The binder covered a surface of a DUF971 domain-containing protein from Balneolaceae made mostly of strands, with adjoining loop residues and a tryptophan from a helix. Every structure and binding effect described here came from prediction, not experiment.

Target sequence: MEPSTTPAGLEIDNENQKMLIEWGDGHLSVYPLYGLRKNCPCVVCRGGHSQMNKFEPEAFFEKDPARMEITSVKQIGNHALQITWHDGHDTGMYRWSTLRELDPENHKELDQ

Starting nanobody (VHH): EVQLVESGGGLVQAGGSLRLSCVASGITVGINTLAWYRQPPGNERDWVATISPAGIKYADSVKGRFTVSRDNAKNTLYLQMNSLEPEDTATYYCWDNDNKIWGQGTLVTVSS

Co-folded model of the target and the binder:
Amino acid sequence: MEPSTTPAGLEIDNENQKMLIEWGDGHLSVYPLYGLRKNCPCVVCRGGHSQMNKFEPEAFFEKDPARMEITSVKQIGNHALQITWHDGHDTGMYRWSTLRELDPENHKELDQ
Amino acid sequence: EVQLVESGGGLVQAGGSLRLSCVASGITVGINTLAWYRQPPGNERDWVATISPAGIKYADSVKGRFTVSRDNAKNTLYLQMNSLEPEDTATYYCWDNDNKIWGQGTLVTVSS
């Protein structure tokens, strides 16, 4: 029930390569799509059960990122967002709390 | 549990306007893919409009006359219907694509 991790709105902008989340506390998070793809939380993307690599928030600051496309999103219960990418990858369940922690605004020191 | 409740239907003269509301619980209107459908008497349910994080789309028969909007603070989806015609007479339904859930419907009758 934390407003800062409770989403109130979501926008996908494939043209400008961003996803936007409005939170219950009024904050607006803006996520470059490349960074979302590189930070997919699924087991395979995190290196498998034996590796489980940490998230890589520096990917949100990639200077010439490959273009990514989101074909759809779906809220899973009240706690996570499932993203379906153009290539069909859809196995990552992005917890809202994880998305808030990954907000590029929290990682500005990684920009360069 | 997910619940969608439509209201705002009624009797209106041709050329008039109505605004339908769909109040949601168990989901977040600002995140889900939602739609309006209508079922004319004795006919199949027809798609009217869809709103999603990626944008809004309308059926050709209602473009320019109907507008979908949402109020995330009230968790409510709206359908503004202008320039109503007798052919718009139908039961109007709100639909949540993420959970595959229908509302109960609200009847709109347009008299000539």
């Amino acid at each position: 029930m934390e407003p800062s991790t409770t989403p109130a709105g979501l926008e996908i902008d494939n043209e400008n390569q961003k996803m936007l989340i409005e939170w219950g506390d009024g904050h607006l998070s803006v996520y470059p799509l490349y960074g979302l793809r590189k930070n997919c939380p699924c087991v395979v993307c995190r290196g498998g059960h034996s590796q489980m690599n940490k998230f890589e928030p520096e990917a949100f600051f990639e200077k010439d990122p490959a273009r990514m496309e989101i074909t759809s999103v779906k809220q899973i219960g009240n706690h996570a967002l499932q993203i379906t990418w153009h290539d069909g990858h859809d196995t990552g369940m992005y917890r809202w709390s994880t998305l808030r922690e990954l907000d590029p605004e929290n990682h500005k020191e990684l920009d360069q | 549990e997910v619940q969608l409740v439509e209201s705002g239907g009624g009797l209106v003269q041709a050329g008039g306007s109505l605004r339908l509301s769909c109040v949601a619980s168990g989901i977040t209107v600002g995140i889900n893919t939602l739609a309006w459908y209508r079922q004319p008497p004795g006919n199949e349910r027809d798609w009217v409009a869809t709103i999603s994080p990626a944008g809004i789309k309308y059926a050709d028969s209602v473009k320019g006359r109907f507008t979908v909007s949402r109020d995330n603070a009230k968790n409510t989806l709206y359908l503004q219907m202008n320039s109503l015609e007798p052919e718009d007479t139908a039961t109007y339904y709100c639909w949540d694509n993420d959970n595959k859930i229908w509302g109960q419907g609200t009847l709109v009758t347009v008299s000539s």

Residues are numbered sequentially along each chain, not by an antibody scheme. All substitutions were in the binder, each made on the current lead, initially the starting design.

## Candidate 1: Pro53→His

Pro53, in CDR2, lay against target Leu10 and Val73 and formed a backbone hydrogen bond with Ile12. Between Pro53→His and the current lead, the predicted advantage went to the lead. The variant could not be placed reliably, leaving no contacts to explain the loss.

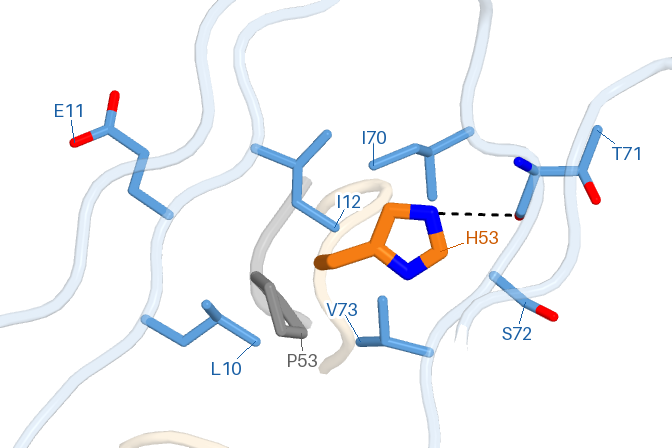
Pro53→His near target Leu10, Ile12 and Val73, with the old side chain gray, the new one orange and target residues blue. In every panel, a dashed line is a polar contact in that particular model; the discussion ignores those that don't recur across predictions.

## Candidate 2: Ala54→Trp

Ala54, also in CDR2, only grazed target Ile12. The predicted outcome of Ala54→Trp was a large improvement, making it the current lead. Tryptophan covered Ile12 and Ile70 through Val73 and hydrogen-bonded to the Ile70 backbone. Binder Asn32 gained a hydrogen bond to Gln75, while Pro53 shifted from Val73 to Ile12. The ring probably buried surface that alanine could not reach.

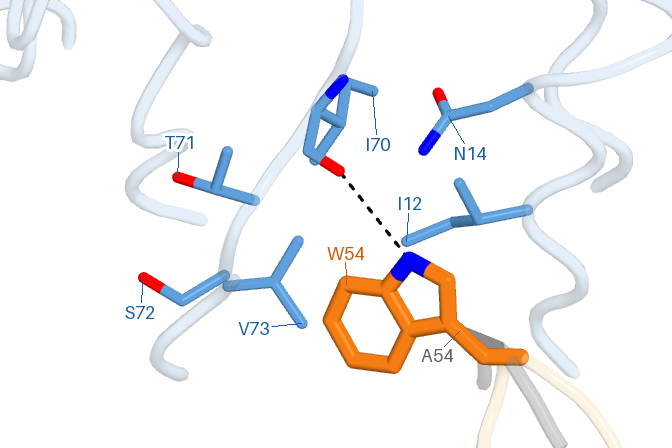
Ala54→Trp beside target Ile12 and Ile70 through Val73.

## Candidate 3: Ile31→Leu

Ile31, in CDR1, touched target Pro7, Gly9, Leu10, Gln75 and Trp96. With Ile31→Leu swapped in, the nanobody was predicted to bind more strongly and became the current lead. Leucine kept those neighbors except Trp96, and binder Trp54 lost its Ile70 hydrogen bond and Val73 contact. These losses did not explain the gain; branching farther from the backbone may have fitted better.

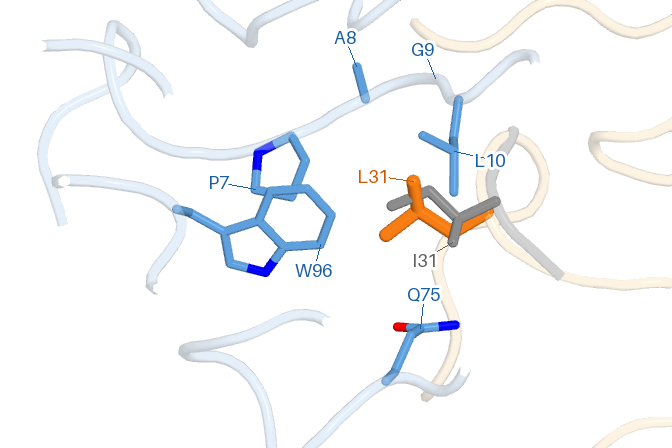
Ile31→Leu among target Pro7, Gly9, Leu10, Gln75 and Trp96.

## Candidate 4: Gly30→Ile

Gly30, in CDR1, made a backbone-to-backbone hydrogen bond with target Leu10. Modelled binding after Gly30→Ile moved sharply downward. Isoleucine touched Ala8 and Gly9, but the backbone bond disappeared. Binder Leu31 lost Pro7 and Gly9, and Thr28 traded its Ala8 contact for a hydrogen bond to Gln75. The side chain likely pushed the loop off the strand.

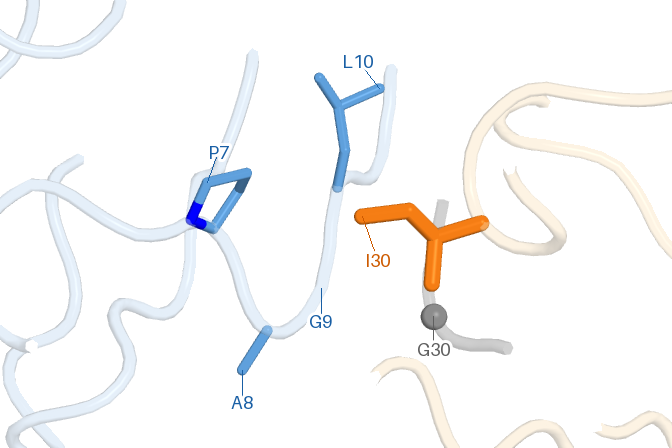
Gly30→Ile beside target Pro7 through Leu10.

## Candidate 5: Gly30→Trp

Gly30→Trp put a large aromatic at the same backbone link to target Leu10. In the prediction, it seemed to hurt binding badly. Tryptophan spread over Pro7 through Leu10, and binder Trp54 recovered its Ile70 bond and Val73 contact. Yet the Leu10 bond vanished, Thr28 left Ala8, and Leu31 left Pro7 and Gly9. Added surface apparently could not replace the close backbone fit.

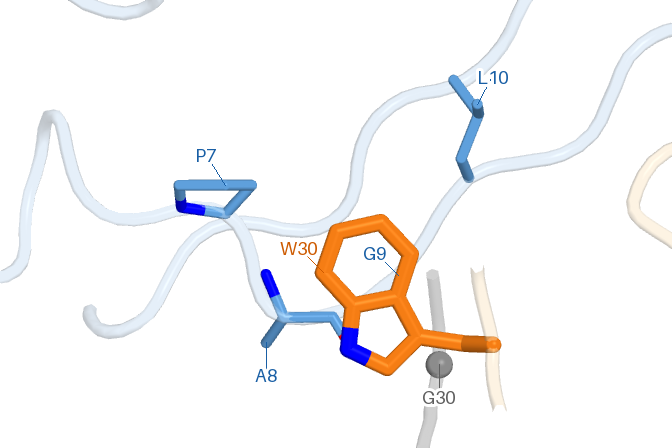
Gly30→Trp beside target Pro7 through Leu10.

## Candidate 6: Leu31→Phe

Leu31 rested against target Pro7, Gly9, Leu10 and Gln75. Set against Leu31→Phe, the current lead held a wide predicted advantage. Phenylalanine reached Trp96 but lost Gly9 and Gln75, and the hydrogen bond from binder Asn32 to Gln75 broke. The rigid ring was probably too bulky here.

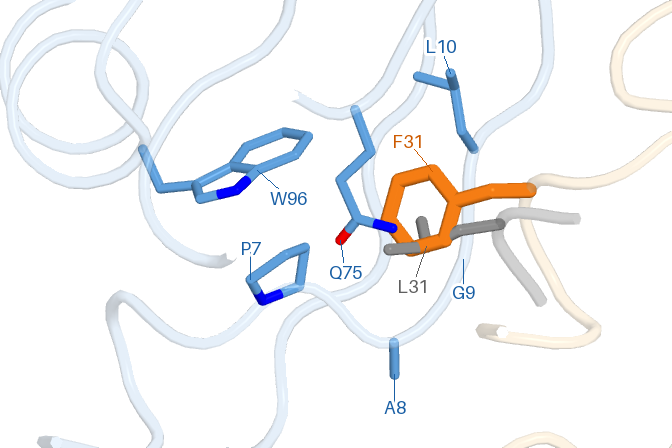
Leu31→Phe among target Pro7, Gly9, Leu10, Gln75 and Trp96.

## Candidate 7: Gly30→Leu

Gly30→Leu placed a more flexible aliphatic side chain where glycine bonded to target Leu10. The computed result for target engagement was a large loss. Leucine touched Pro7, Gly9, Leu10 and Trp96, and CDR2 gained contact with Val73 and Ile70. However, the backbone bond and the same Thr28 and Leu31 contacts went again, suggesting that side chains of any shape crowded this spot.

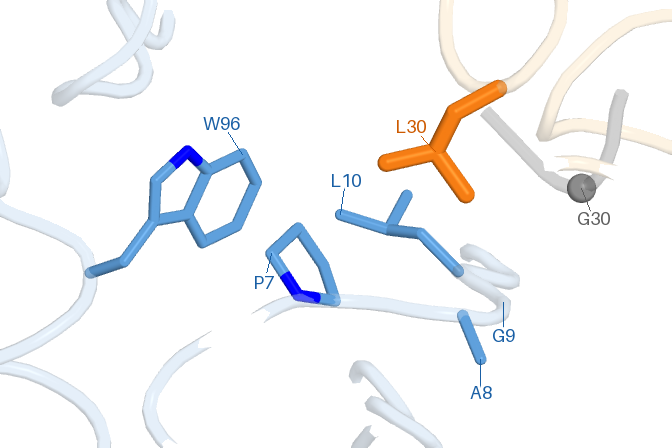
Gly30→Leu near target Pro7 through Leu10 and Trp96.

## Candidate 8: Pro53→Met

In the current lead, Pro53 touched target Leu10 and kept its backbone bond to Ile12. Swapping in Pro53→Met gave a much weaker predicted binder. Methionine preserved both and added packing against Ile12 and Val73, but binder Asn32 lost its bond to Gln75. Proline's restraint on the loop may have mattered more than extra hydrophobic contact.

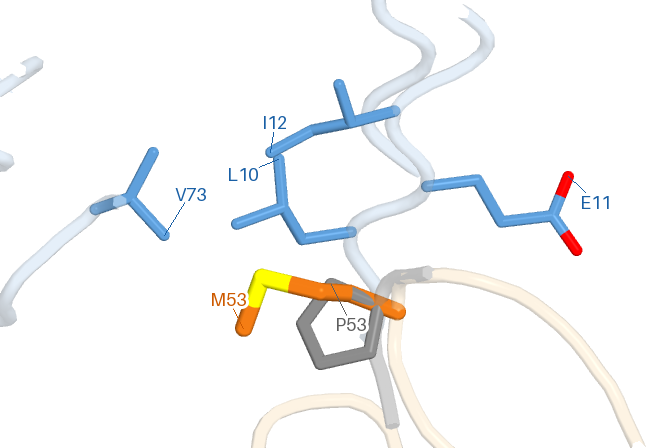
Pro53→Met near target Leu10, Ile12 and Val73.

## Candidate 9: Pro53→Leu

Pro53→Leu offered a branched side chain at the same contact with target Leu10 and Ile12. Per the model, binding fell below that of the current lead. Local contacts survived, but hydrogen bonds from binder Asn32 to Gln75 and framework Asn72 to the Ala8 backbone did not. These distant losses suggested that proline helped position the wider interface.

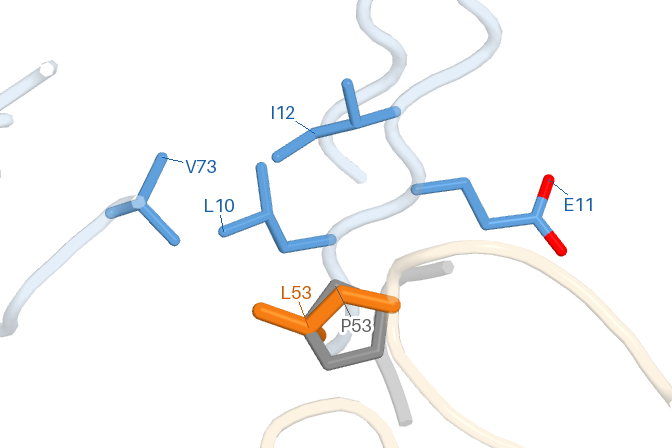
Pro53→Leu near target Leu10, Ile12 and Val73.

## Candidate 10: Pro53→Asp

Pro53→Asp introduced a negative charge where proline met target Leu10 and Ile12. It appeared to damage predicted binding severely. No dependable bound structure emerged. Besides removing the ring, it plausibly forced a carboxylate against nonpolar residues.

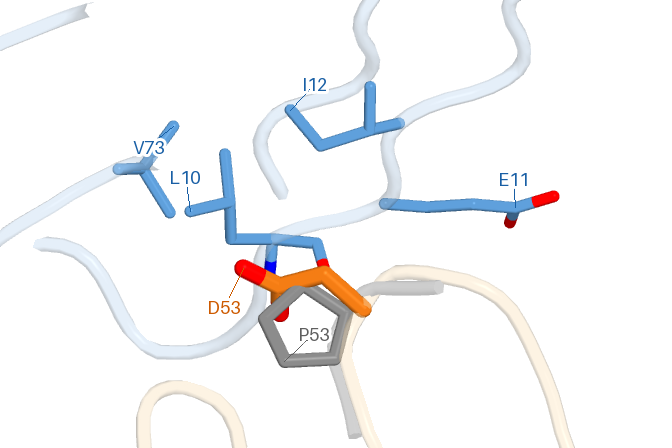
Pro53→Asp laid onto the earlier design's pose, near target Leu10, Ile12 and Val73.

## Candidate 11: Trp54→Phe

Trp54 lay across target Ile12, Ile70, Thr71 and Ser72. Between Trp54→Phe and the current lead, the predicted advantage went to the variant, which took over as lead. Phenylalanine covered the same residues, and binder Pro53 regained Val73. The smaller ring may have let CDR2 settle closer, and tryptophan's hydrogen-bonding nitrogen was apparently dispensable.

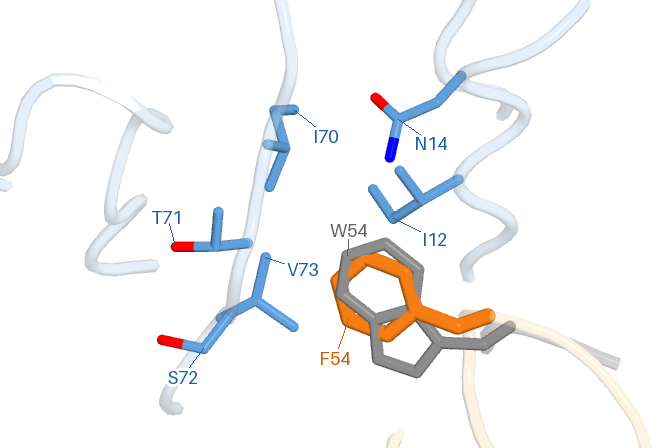
Trp54→Phe beside target Ile12 and Ile70 through Val73.

## Candidate 12: Gly30→Trp with Phe54

Gly30 still bonded to target Leu10 when Gly30→Trp was tried on the new lead. The modelled outcome was a loss. Tryptophan touched Pro7 through Leu10 and Trp96, but again at the cost of the backbone bond, binder Thr28's contact with Ala8, and Leu31's with Pro7 and Gly9. The CDR2 change evidently had not relieved crowding in CDR1.

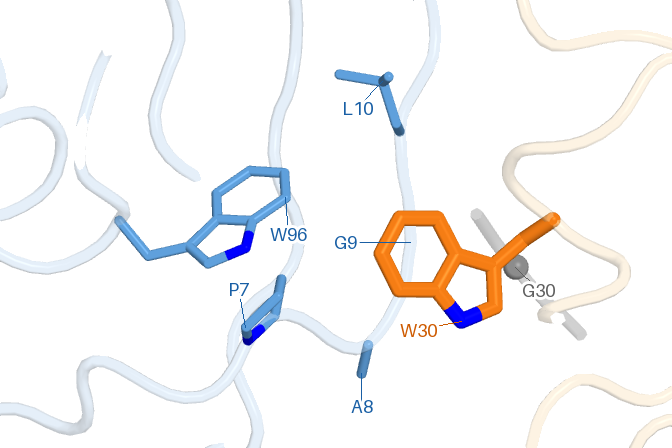
Gly30→Trp near target Pro7 through Leu10 and Trp96.

## Candidate 13: Leu31→Val

Leu31 now touched target Trp96 as well as Pro7, Gly9, Leu10 and Gln75. With Leu31→Val, the nanobody ended up a far weaker predicted binder. Valine kept the same neighbors, and binder Asp98 gained a hydrogen bond to the Gln75 backbone, but Asn72 lost its packing against Ala8 and its bond to Glu22. The shorter side chain possibly underfilled the site and shifted the binder.

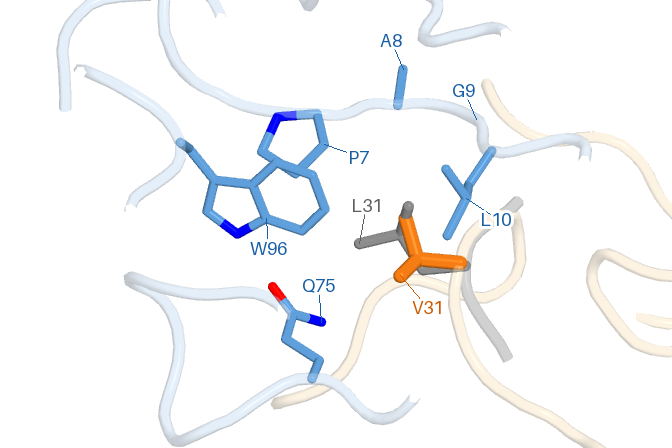
Leu31→Val among target Pro7, Gly9, Leu10, Gln75 and Trp96.

## Candidate 14: Leu31→Gly

Leu31→Gly removed the side chain that bridged target Pro7, Gly9, Leu10, Gln75 and Trp96. Computed binding dropped steeply. The variant's placement was too uncertain to interpret, though the result fitted a role for leucine as a hydrophobic anchor.

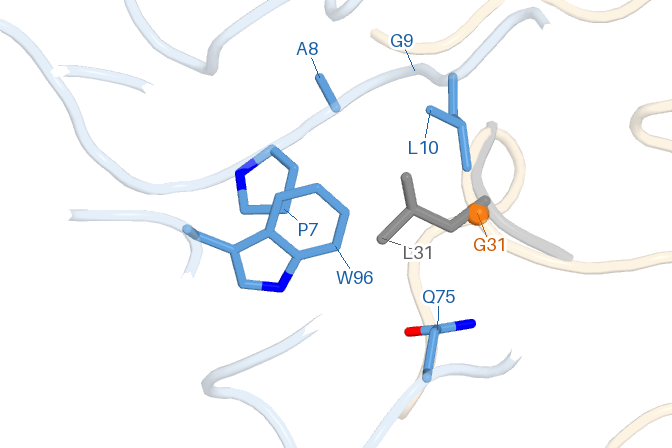
Leu31→Gly laid onto the earlier design's pose, among target Pro7, Gly9, Leu10, Gln75 and Trp96.

## Candidate 15: Asp98→Ser

Asp98, in CDR3, had hydrogen-bonded to the target Gln75 backbone at the start but only brushed that residue in the current lead. Asp98→Ser looked very harmful to predicted binding. No trustworthy arrangement was found, and aspartate's slight contact did not account for so large an effect.

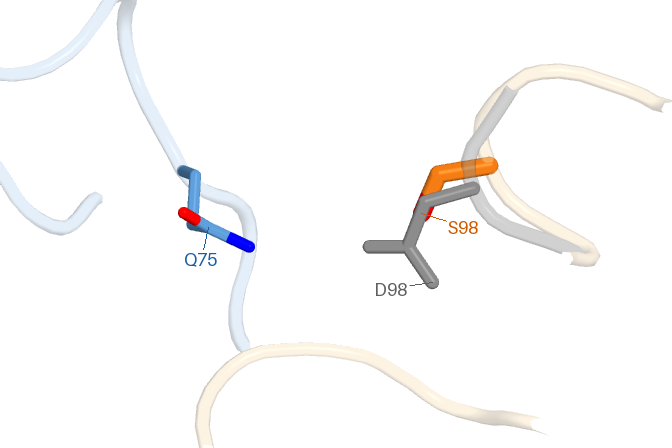
Asp98→Ser laid onto the earlier design's pose, beside target Gln75.

## Candidate 16: Phe54→Ser

Phe54 covered target Ile12, Ile70, Thr71 and Ser72. Against Phe54→Ser, the predicted advantage lay heavily with the current lead. Serine, like the original alanine, hardly reached Ile12, and binder Asn72 lost its bond to the Ala8 backbone. A small polar group probably left the patch uncovered.

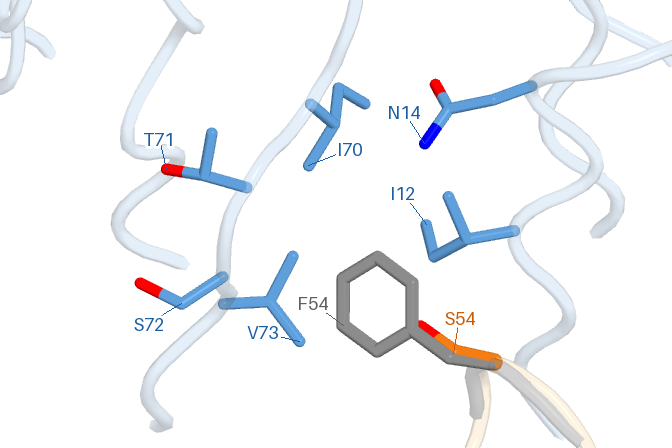
Phe54→Ser beside target Ile12 and Ile70 through Val73.

## Candidate 17: Asp98→Asn

Asp98→Asn kept the size but removed the charge of the residue skimming target Gln75. The predicted outcome was a large loss. Asparagine touched Gln75 just as lightly, while binder Asn72 lost its bond to the Ala8 backbone. Since serine also fared poorly, the negative charge may have mattered, although no direct contact showed why.

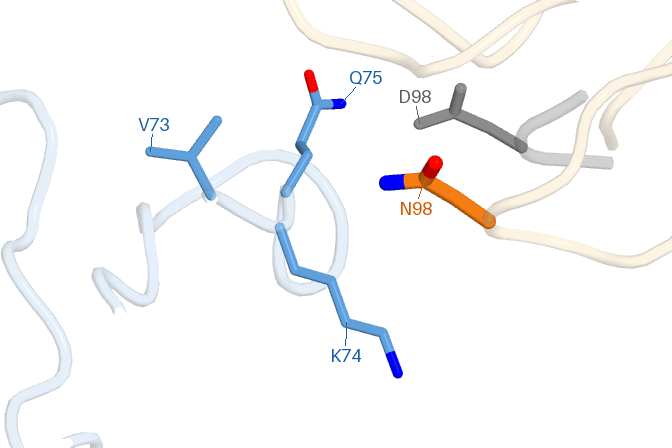
Asp98→Asn near target Val73, Lys74 and Gln75.

## The resulting design

The best design was candidate 11, carrying Ile31→Leu and Ala54→Phe, the latter reached through tryptophan. It was predicted to bind far better than the start, with a confidently modelled interface.

Final sequence: EVQLVESGGGLVQAGGSLRLSCVASGITVGLNTLAWYRQPPGNERDWVATISPFGIKYADSVKGRFTVSRDNAKNTLYLQMNSLEPEDTATYYCWDNDNKIWGQGTLVTVSS

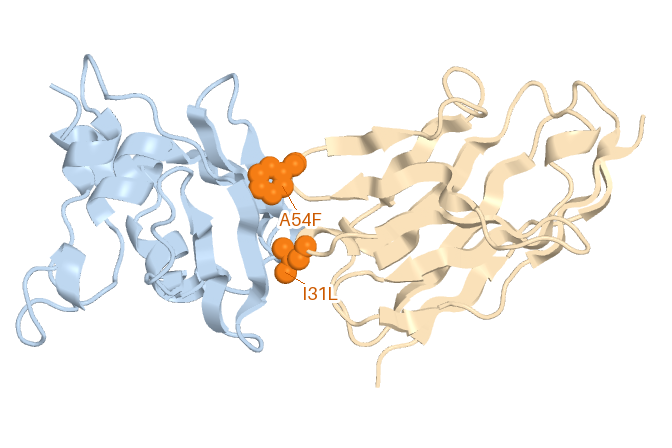
The final complex, with the target pale blue, the binder pale orange and side chains that differ from the start as orange spheres.

## What the target favored

The predictions favored backbone hydrogen bonds to target Leu10 and Ile12, made by binder Gly30 and Pro53, with a well-fitted hydrophobic side chain next to each. Position 31 did best with leucine among Pro7, Gly9, Leu10, Gln75 and Trp96. Position 54 favored an aromatic ring over Ile12 and Ile70 through Ser72, phenylalanine more than tryptophan. Around this core, binder Thr28 touched Ala8, Asn32 bonded to Gln75, and Asn72 bonded to Ala8 and Glu22, though these positions were never varied.

The same predictions argued against bulk at position 30, replacing Pro53, smaller or aromatic residues at 31, small residues at 54, and neutralizing Asp98 despite its slight contact. Extra contacts did not improve predicted binding when they displaced the backbone pairing or the anchor beside it.